The target is a small bacterial protein of the DUF1508 family, and the binder is an antibody Fv.

Target sequence: MSAKYEIFRSGHNSQYYFRLKAGNGEIILQSEGYQSKAGAQNGVGSVRQNSPYDHLYDRKTSSNGTPYFVLNATNGQIIGASQMYSSTSARDTGISSVKANGPTAPTVDLT

Starting antibody: VH: QVQLQQPGTDLVKPGASVKLSCKASGYTYTFAQVHWVKQRPGQGLEWIGNIYLNKDKKNQNEKFKNKATLTVDKSSSTAYMHLSSLTSEDSAVYYCAIYEDDKGYWGQGTTLTVSS VL: DIVMTQSQKFMSTSVGDRVSVTCKASQNVGNNVAWYQQKPGQSPKALIYSASKRQSGVPDRFTGSGSGTDFTLTISDVQSEDLTEYFCEQYKSTPRTFGGGTKLEIK

The two are predicted to dock like this:
Amino acid sequence: MSAKYEIFRSGHNSQYYFRLKAGNGEIILQSEGYQSKAGAQNGVGSVRQNSPYDHLYDRKTSSNGTPYFVLNATNGQIIGASQMYSSTSARDTGISSVKANGPTAPTVDLT
Amino acid sequence: QVQLQQPGTDLVKPGASVKLSCKASGYTYTFAQVHWVKQRPGQGLEWIGNIYLNKDKKNQNEKFKNKATLTVDKSSSTAYMHLSSLTSEDSAVYYCAIYEDDKGYWGQGTTLTVSS
Amino acid sequence: DIVMTQSQKFMSTSVGDRVSVTCKASQNVGNNVAWYQQKPGQSPKALIYSASKRQSGVPDRFTGSGSGTDFTLTISDVQSEDLTEYFCEQYKSTPRTFGGGTKLEIK
């Protein structure tokens, strides 16, 4: 299967979200909640624009000691976050996947 | 596993203020939010508001706008709710909750008693 | 605010029976409804989200149904531990709002 963005609604609030899936189906980037579908769509556009640039990724460690990352827009807003990874190597592979797929992956509307 | 730790009880006088805490652990979603819910004895549940653990964003029920102030200490993953100008109407159990992976996780609640 | 109404405060049932708890929204909430169980002295336990989806670890005897304004929590083969209180919640609109609760008690 090919990489894709999915726009969907949460099962515990009425907000809109997006996620980026790699070709293997792994979720490599997740959004916060948006009040509208248009907001989520604009968020996808922001990821396309910002995902190529390494300096926009912050490499982080959770309170449980697990590696993850966030992607920022140029205005400093966090526009997406990864899942938790088992190692920094897996996290860095995840960053490379977002860089590769973020600019061009098609969007699927699941709402 | 998501866990939320709340103190069990607090006893305060009318007119005072109190700061209730909710320490979150085990969550994995970067945009996790803590929700606050009030339950008076024999009455239903009321949503007070929510606050993000990792960014400066909150939403609040207009009913509680002048009663409750939500804050967070990001470094300790602890959400706080400050209740002011306490009256007997504020005596209740106050729960915090997180929703992650379409599941709800609730703290055990803090029982607040406001007595003259 | 959207009002969630559970018209029956108390319902009598027996172990082994099938019982349905109802909840009505004052306006269309789609499927943005959750159901909770609350035992005395305990916090609410989430059972159902999105009107009909069971949270993991919740027994199959708990079933949610409905959409729009009318929602039902059905408990098949009622167990003694199920004789407690149930709440619905809408989360379509802010503020999130809860029903007043329905207590199941022994017949």

Numbering runs sequentially along each chain, not by an antibody scheme. The site includes a target loop from Gly11 to Gln15, the stretch from Gln30 to Gly33, and a patch formed by Tyr68 and residues from Ile78 to Met84. All structures and effects here are computed, and none is confirmed by experiment. Each mutant is built on and compared with the template, the best design so far.

## Mutant 1: heavy-chain 30 and 102

What follows from heavy-chain Thr30Asp and Asp102His? Thr30, in CDR-H1, rests against target Ala81, while Asp102, in CDR-H3, hydrogen-bonds to target Gly11 and His12.

Predicted affinity decreases, and no reliable pose emerges. A charge beside nonpolar Ala81 may be costly, but either replacement could be responsible.

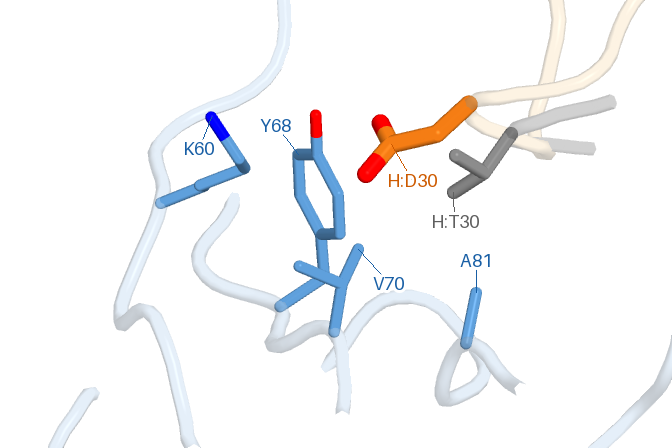
Heavy-chain Thr30Asp, overlaid on the template's pose, with the old side chain gray, the new one orange and target Lys60, Tyr68, Val70 and Ala81 blue. The close-ups each come from a single predicted structure, whose polar contacts are dashed; the discussion ignores those that don't recur across predictions.

## Mutant 2: heavy-chain 26 and 31

How do heavy-chain Gly26Ser and Phe31Leu fare? Both lie in CDR-H1, where Gly26 grazes target Asn64 and Phe31 nestles among target Ser31, Glu32, Ile78, Gly80 and Ala81.

Computed binding goes down. The antibody's placement is uncertain. Leucine may cover this patch less fully than a ring, though the serine could also contribute.

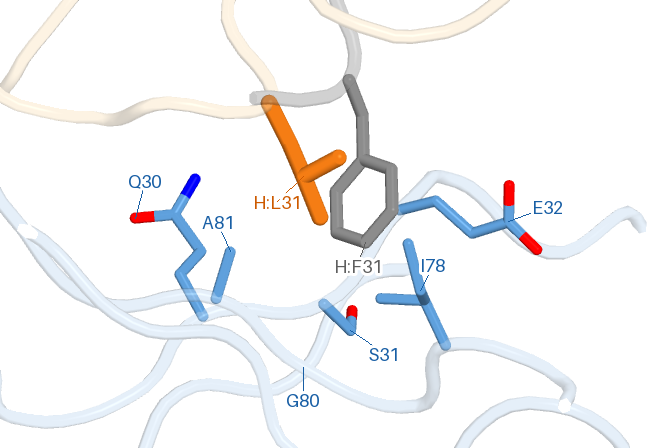
Heavy-chain Phe31Leu with target Ser31, Glu32, Ile78, Gly80 and Ala81.

## Mutant 3: light-chain 95

Does light-chain Pro95Thr matter, when this CDR-L3 proline has no lasting contact with the target?

Predicted affinity increases, and this mutant becomes the template. Thr95 makes no steady contact either, but heavy-chain Thr30 gains a hydrogen bond to the backbone of target Ser82, and light-chain Asn32 meets target Ser14. The effect is presumably indirect, perhaps because removing proline's ring lets the loop settle differently.

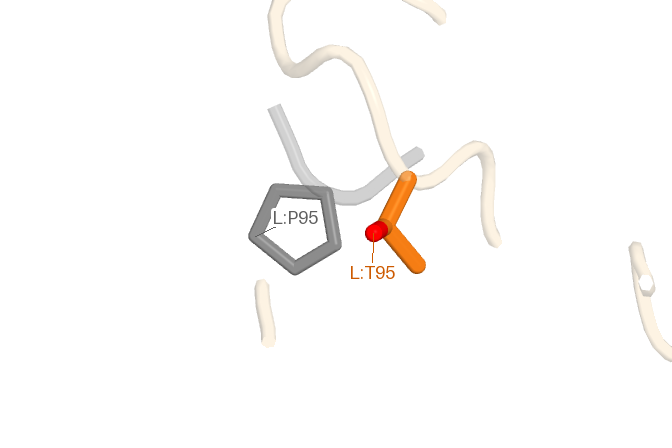
Light-chain Pro95Thr, with no target residue near enough to draw.

## Mutant 4: heavy-chain 31 and light-chain 50

What happens with heavy-chain Phe31Pro and light-chain Ser50Arg? Phe31 lies between the target's Ser31 and Ile78 segments, and Ser50, in CDR-L2, brushes target Ser10 and Gly11.

The pair is predicted to be severely damaging, leaving no dependable pose. Proline removes the aromatic surface and constrains the backbone, while arginine adds bulk and charge. Either might disrupt the fit.

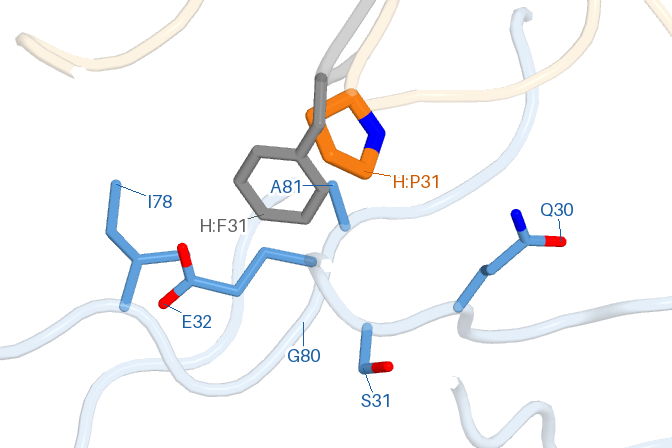
Heavy-chain Phe31Pro with target Ser31, Glu32, Ile78, Gly80 and Ala81.

## Mutant 5: heavy-chain 102 and light-chain 96

What is the effect of heavy-chain Asp102His with light-chain Arg96Gln? Asp102 hydrogen-bonds to target Gly11 and His12, and Arg96, in CDR-L3, to the backbone of target His12.

Computed binding goes down. Yet His102 still bonds to the target's Gly11 backbone, and Gln96 to its His12. The contacts leave the decline largely unexplained, although losing the charges may matter.

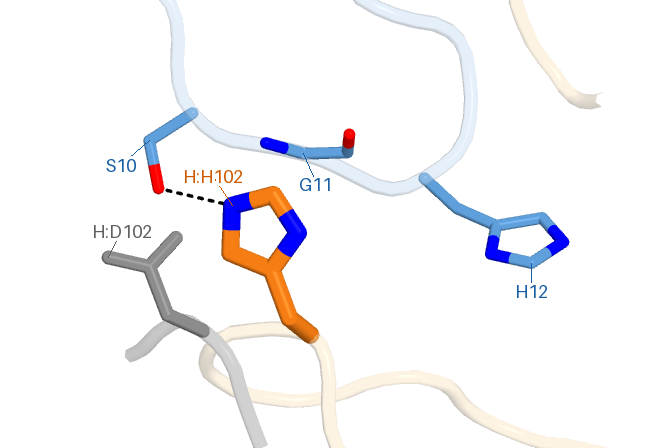
Heavy-chain Asp102His with target Ser10, Gly11 and His12.

## Mutant 6: heavy-chain 30 and light-chain 96

How does the interface respond to heavy-chain Thr30Asn and light-chain Arg96Ala? Thr30 touches target Tyr68 and Ala81 and bonds to the Ser82 backbone, while Arg96 bonds to target His12.

Predicted affinity decreases. Both new residues only skim their partners, and the pose shifts. Heavy-chain Gln33 gains hydrogen bonds to target Gln15 and Tyr17, but heavy-chain Tyr29 and Asp102 lose theirs to target Ser31 and His12. Alanine's side chain cannot hydrogen-bond, and asparagine probably suits the nonpolar patch poorly.

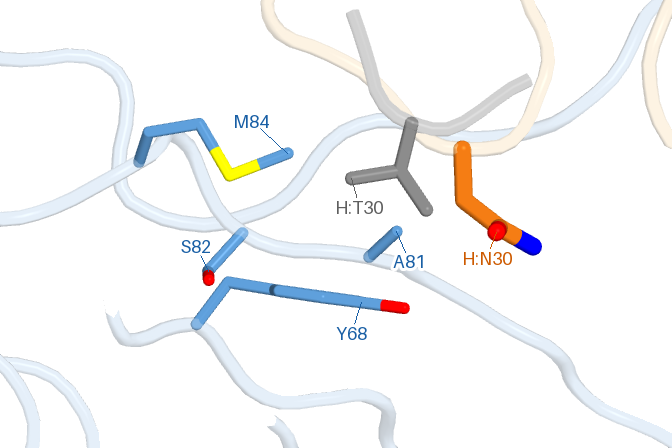
Heavy-chain Thr30Asn with target Tyr68, Ala81, Ser82 and Met84.

## Mutant 7: heavy-chain 31 and 102

What do heavy-chain Phe31Tyr and Asp102Asn do? Phe31 lies against target Ile78, Gly80 and their neighbors, and Asp102 bonds to target Gly11 and His12.

Computed binding goes down sharply, and the complex cannot be modelled with confidence. Tyrosine's hydroxyl may find no room, or the aspartate's charge may be missed. This mutant cannot separate the two.

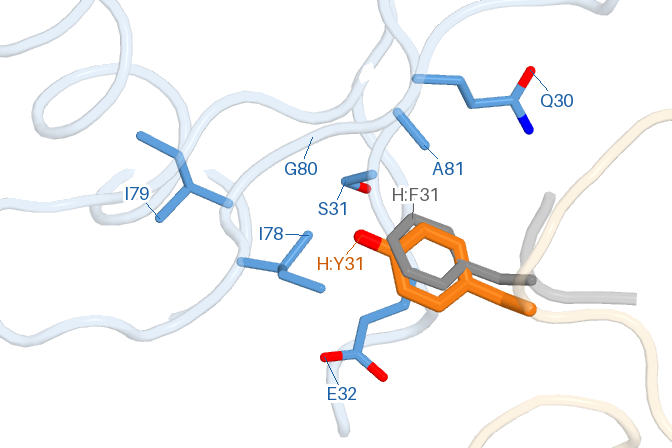
Heavy-chain Phe31Tyr with target Ser31, Glu32, Ile78, Ile79, Gly80 and Ala81.

## Mutant 8: heavy-chain 29

What about heavy-chain Tyr29Asn alone? This CDR-H1 tyrosine leans on target Gln30 and hydrogen-bonds to the backbone of target Ser31.

The replacement is predicted to be damaging, and the pose becomes unreliable. Asparagine can form hydrogen bonds but probably lacks the ring's reach and packing surface.

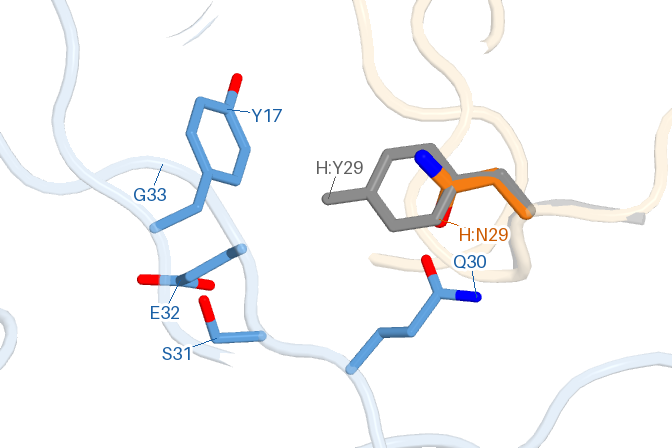
Heavy-chain Tyr29Asn with target Tyr17, Gln30, Ser31 and Glu32.

## Mutant 9: heavy-chain 31

How does heavy-chain Phe31Asn fare, replacing the ring that spans target Ser31, Glu32, Ile78, Gly80 and Ala81?

Predicted affinity decreases greatly, with no trustworthy placement. Here the loss belongs to this position alone. A small polar amide likely cannot substitute for hydrophobic packing.

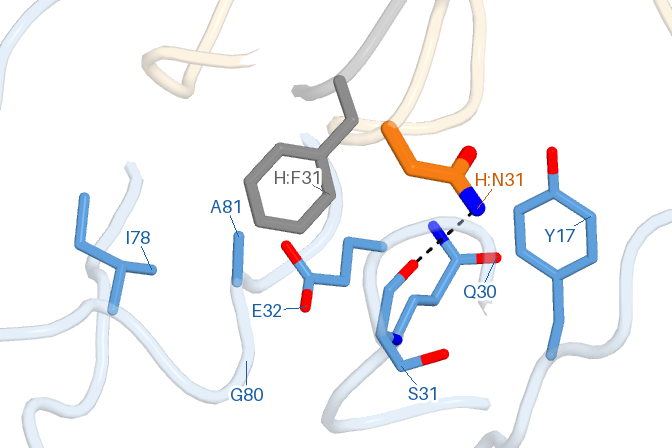
Heavy-chain Phe31Asn with target Ser31, Glu32, Ile78, Gly80 and Ala81.

## Mutant 10: heavy-chain 31 and light-chain 50

What results from heavy-chain Phe31Leu with light-chain Ser50Phe? Phe31 reaches from target Ser31 across to Ile78 and Gly80, whereas Ser50 lightly touches target Ser10 and Gly11.

The pair is predicted to be tolerated, with computed binding about level, so the template stays. Leu31 keeps target Ser31, Glu32 and Ala81 but loses Ile78 and Gly80. Phe50 lies against target Arg9, Ser10 and Gly11, and heavy-chain Gln33 and Tyr52 gain hydrogen bonds. These additions may offset the smaller leucine, which fared worse in mutant 2.

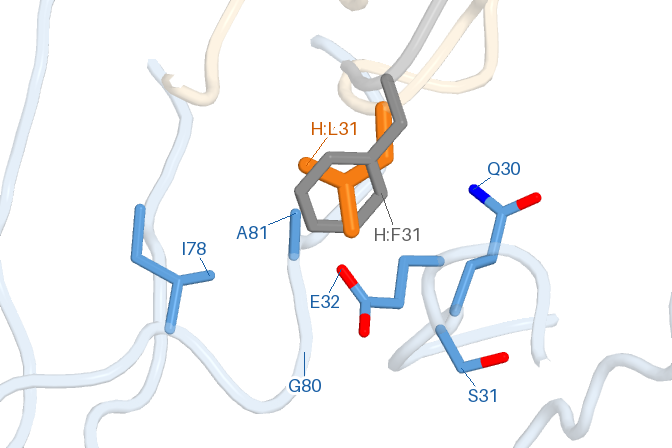
Heavy-chain Phe31Leu with target Gln30, Ser31, Glu32, Ile78, Gly80 and Ala81.

## Mutant 11: heavy-chain 29

What does heavy-chain Tyr29Ser do to a position that contacts target Gln30 and bonds to target Ser31?

Computed binding goes down steeply, and no convincing pose remains. Serine retains a hydroxyl but holds it close to the backbone. Together with the asparagine result, this suggests that polarity cannot replace tyrosine's size.

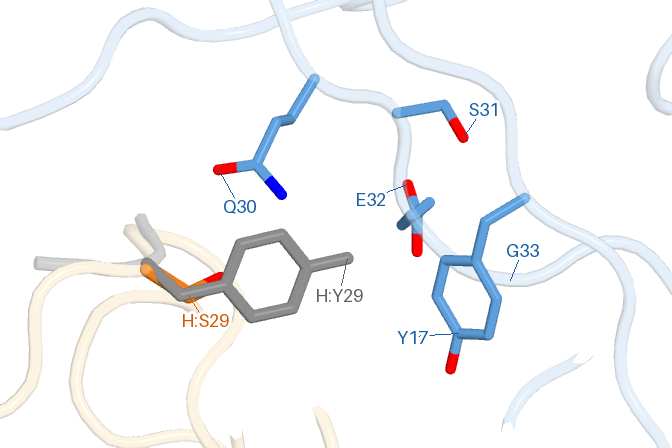
Heavy-chain Tyr29Ser with target Tyr17, Gln30, Ser31 and Glu32.

## Mutant 12: heavy-chain 30 and 54

How do heavy-chain Thr30Ile and Asn54Leu compare with the template? Thr30 contacts target Tyr68, Ala81 and Ser82, and Asn54, in CDR-H2, grazes target Tyr68.

They are predicted to be advantageous, and both carry forward. Ile30 gives up the Ser82 hydrogen bond but fits against target Tyr68, Ala81 and Met84. Heavy-chain Tyr27 also meets Met84, while heavy-chain Phe31 loses target Gly80. Hydrophobic packing at position 30 would fit the earlier aspartate and asparagine results, though Leu54 may contribute despite lacking steady contact.

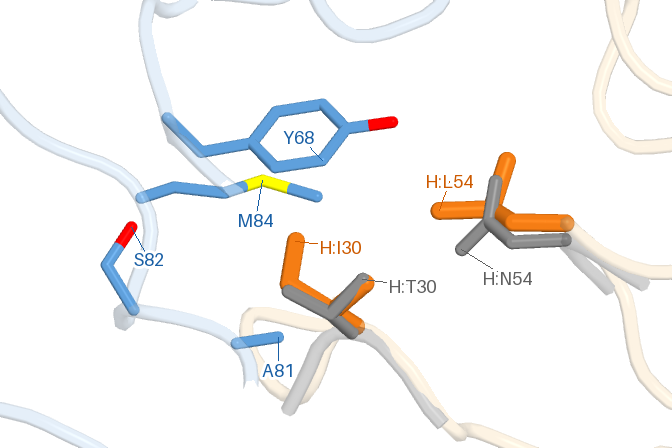
Heavy-chain Thr30Ile and Asn54Leu with target Tyr68, Ala81, Ser82 and Met84.

## Mutant 13: heavy-chain 26 and 52

What comes of heavy-chain Gly26Glu and Tyr52Leu? Gly26 now has no steady target contact, and Tyr52, in CDR-H2, just reaches target Glu32.

Predicted affinity increases, making this the new template. Glu26 only brushes target Asn64, and Leu52 target Glu32. Elsewhere, heavy-chain Phe31 regains target Gly80, heavy-chain Leu54 meets target Ile78, and light-chain Ser50 bonds to the target's Gly11 backbone. Heavy-chain Tyr27 and light-chain Asn32 lose contacts. The gain may reflect a resettled interface, and neither replacement can claim it alone.

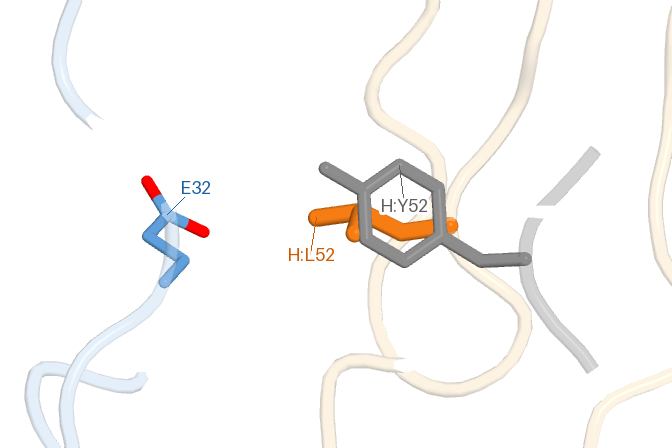
Heavy-chain Tyr52Leu with target Glu32.

## Mutant 14: heavy-chain 52 and light-chain 96

What if heavy-chain Leu52Tyr restores the original residue, alongside light-chain Arg96Gln? Leu52 skims target Glu32, and Arg96 bonds to the target's His12 backbone.

Predicted affinity decreases markedly. Tyr52 grazes target Glu32 and Gly33, and Gln96 makes no hydrogen bond to target His12. Heavy-chain Leu54 loses target Ile78 and light-chain Tyr49 loses His12, although heavy-chain Asp102 gains a bond to target Gly11. Both regions probably loosen, so the reversion cannot be singled out.

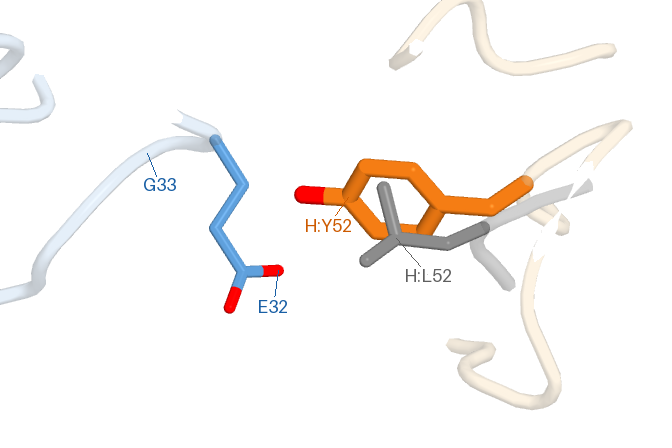
Heavy-chain Leu52Tyr with target Glu32 and Gly33.

## Mutant 15: heavy-chain 102 and light-chain 96

How do heavy-chain Asp102His and light-chain Arg96Gln behave on this template? Asp102 now only brushes target His12, while Arg96 still bonds to its backbone.

The pair is predicted to be very damaging, more so than in mutant 5, and the pose is unresolved. Arg96 is the likelier loss given its hydrogen bond, but neither residue is replaced alone.

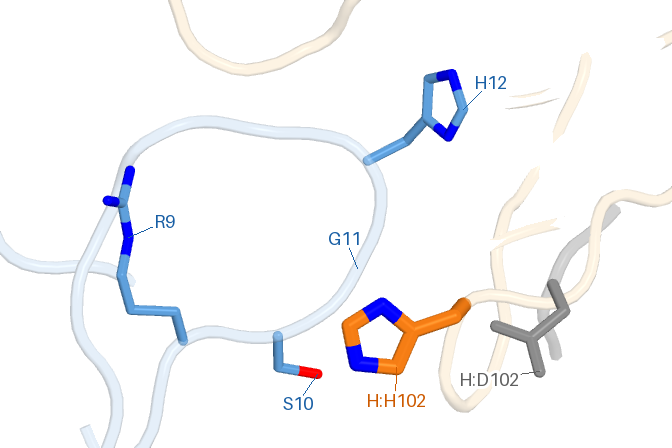
Heavy-chain Asp102His with target Arg9, Ser10, Gly11 and His12.

## Mutant 16: heavy-chain 27 and light-chain 50

What is the result of heavy-chain Tyr27Phe and light-chain Ser50Leu? Tyr27, in CDR-H1, lightly touches target Met84, and Ser50 bonds to the target's Gly11 backbone.

Computed binding goes down substantially, even though Phe27 settles against target Met84 and Leu50 against target Gly11. The lost hydrogen bond may matter on this template. However, Phe50 was tolerated in a pair on an earlier one lacking that bond, and Phe27 could share responsibility.

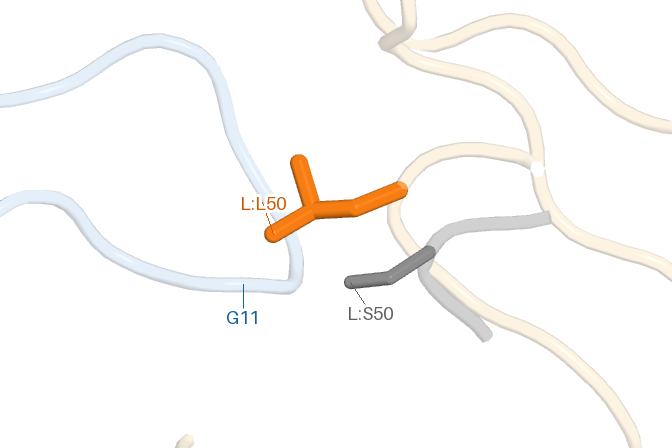
Light-chain Ser50Leu with target Gly11.

## The best design and what the target favors

Mutant 13 is the best overall, carrying heavy-chain Gly26Glu, Thr30Ile, Tyr52Leu and Asn54Leu with light-chain Pro95Thr. Its predicted binding is far better than the starting antibody's, and its modelled interface is moderately confident.

Final antibody: VH: QVQLQQPGTDLVKPGASVKLSCKASEYTYIFAQVHWVKQRPGQGLEWIGNILLLKDKKNQNEKFKNKATLTVDKSSSTAYMHLSSLTSEDSAVYYCAIYEDDKGYWGQGTTLTVSS VL: DIVMTQSQKFMSTSVGDRVSVTCKASQNVGNNVAWYQQKPGQSPKALIYSASKRQSGVPDRFTGSGSGTDFTLTISDVQSEDLTEYFCEQYKSTTRTFGGGTKLEIK

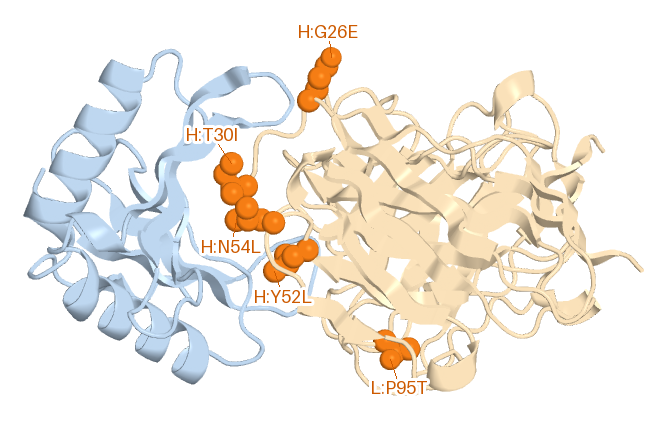
The final complex, with the target pale blue, the antibody pale orange and side chains that differ from the start as orange spheres.

The predictions favor large or hydrophobic side chains in heavy-chain CDR-H1: tyrosine at 29 for target Gln30 and Ser31, isoleucine at 30 for target Tyr68, Ala81 and Met84, and phenylalanine at 31 between target Ser31 and Ile78. Nearby, heavy-chain Leu54 adds packing against target Ile78, and heavy-chain Lys55 and Lys57 form salt bridges with target Glu32, though neither lysine is varied.

The target's Gly11 to Ser14 loop is held by rings and backbone hydrogen bonds. Heavy-chain Tyr99 and light-chain Tyr49 and Tyr91 surround its His12, while light-chain Ser50, Tyr91, Lys92 and Arg96 bond to the loop. Light-chain Thr95 appears to help indirectly.

The clearest things to avoid are small polar residues at heavy-chain 29 and 31. On evidence from paired replacements only, the predictions also disfavor aspartate or asparagine at heavy-chain 30, proline or tyrosine at heavy-chain 31, and giving up heavy-chain Asp102 or light-chain Arg96.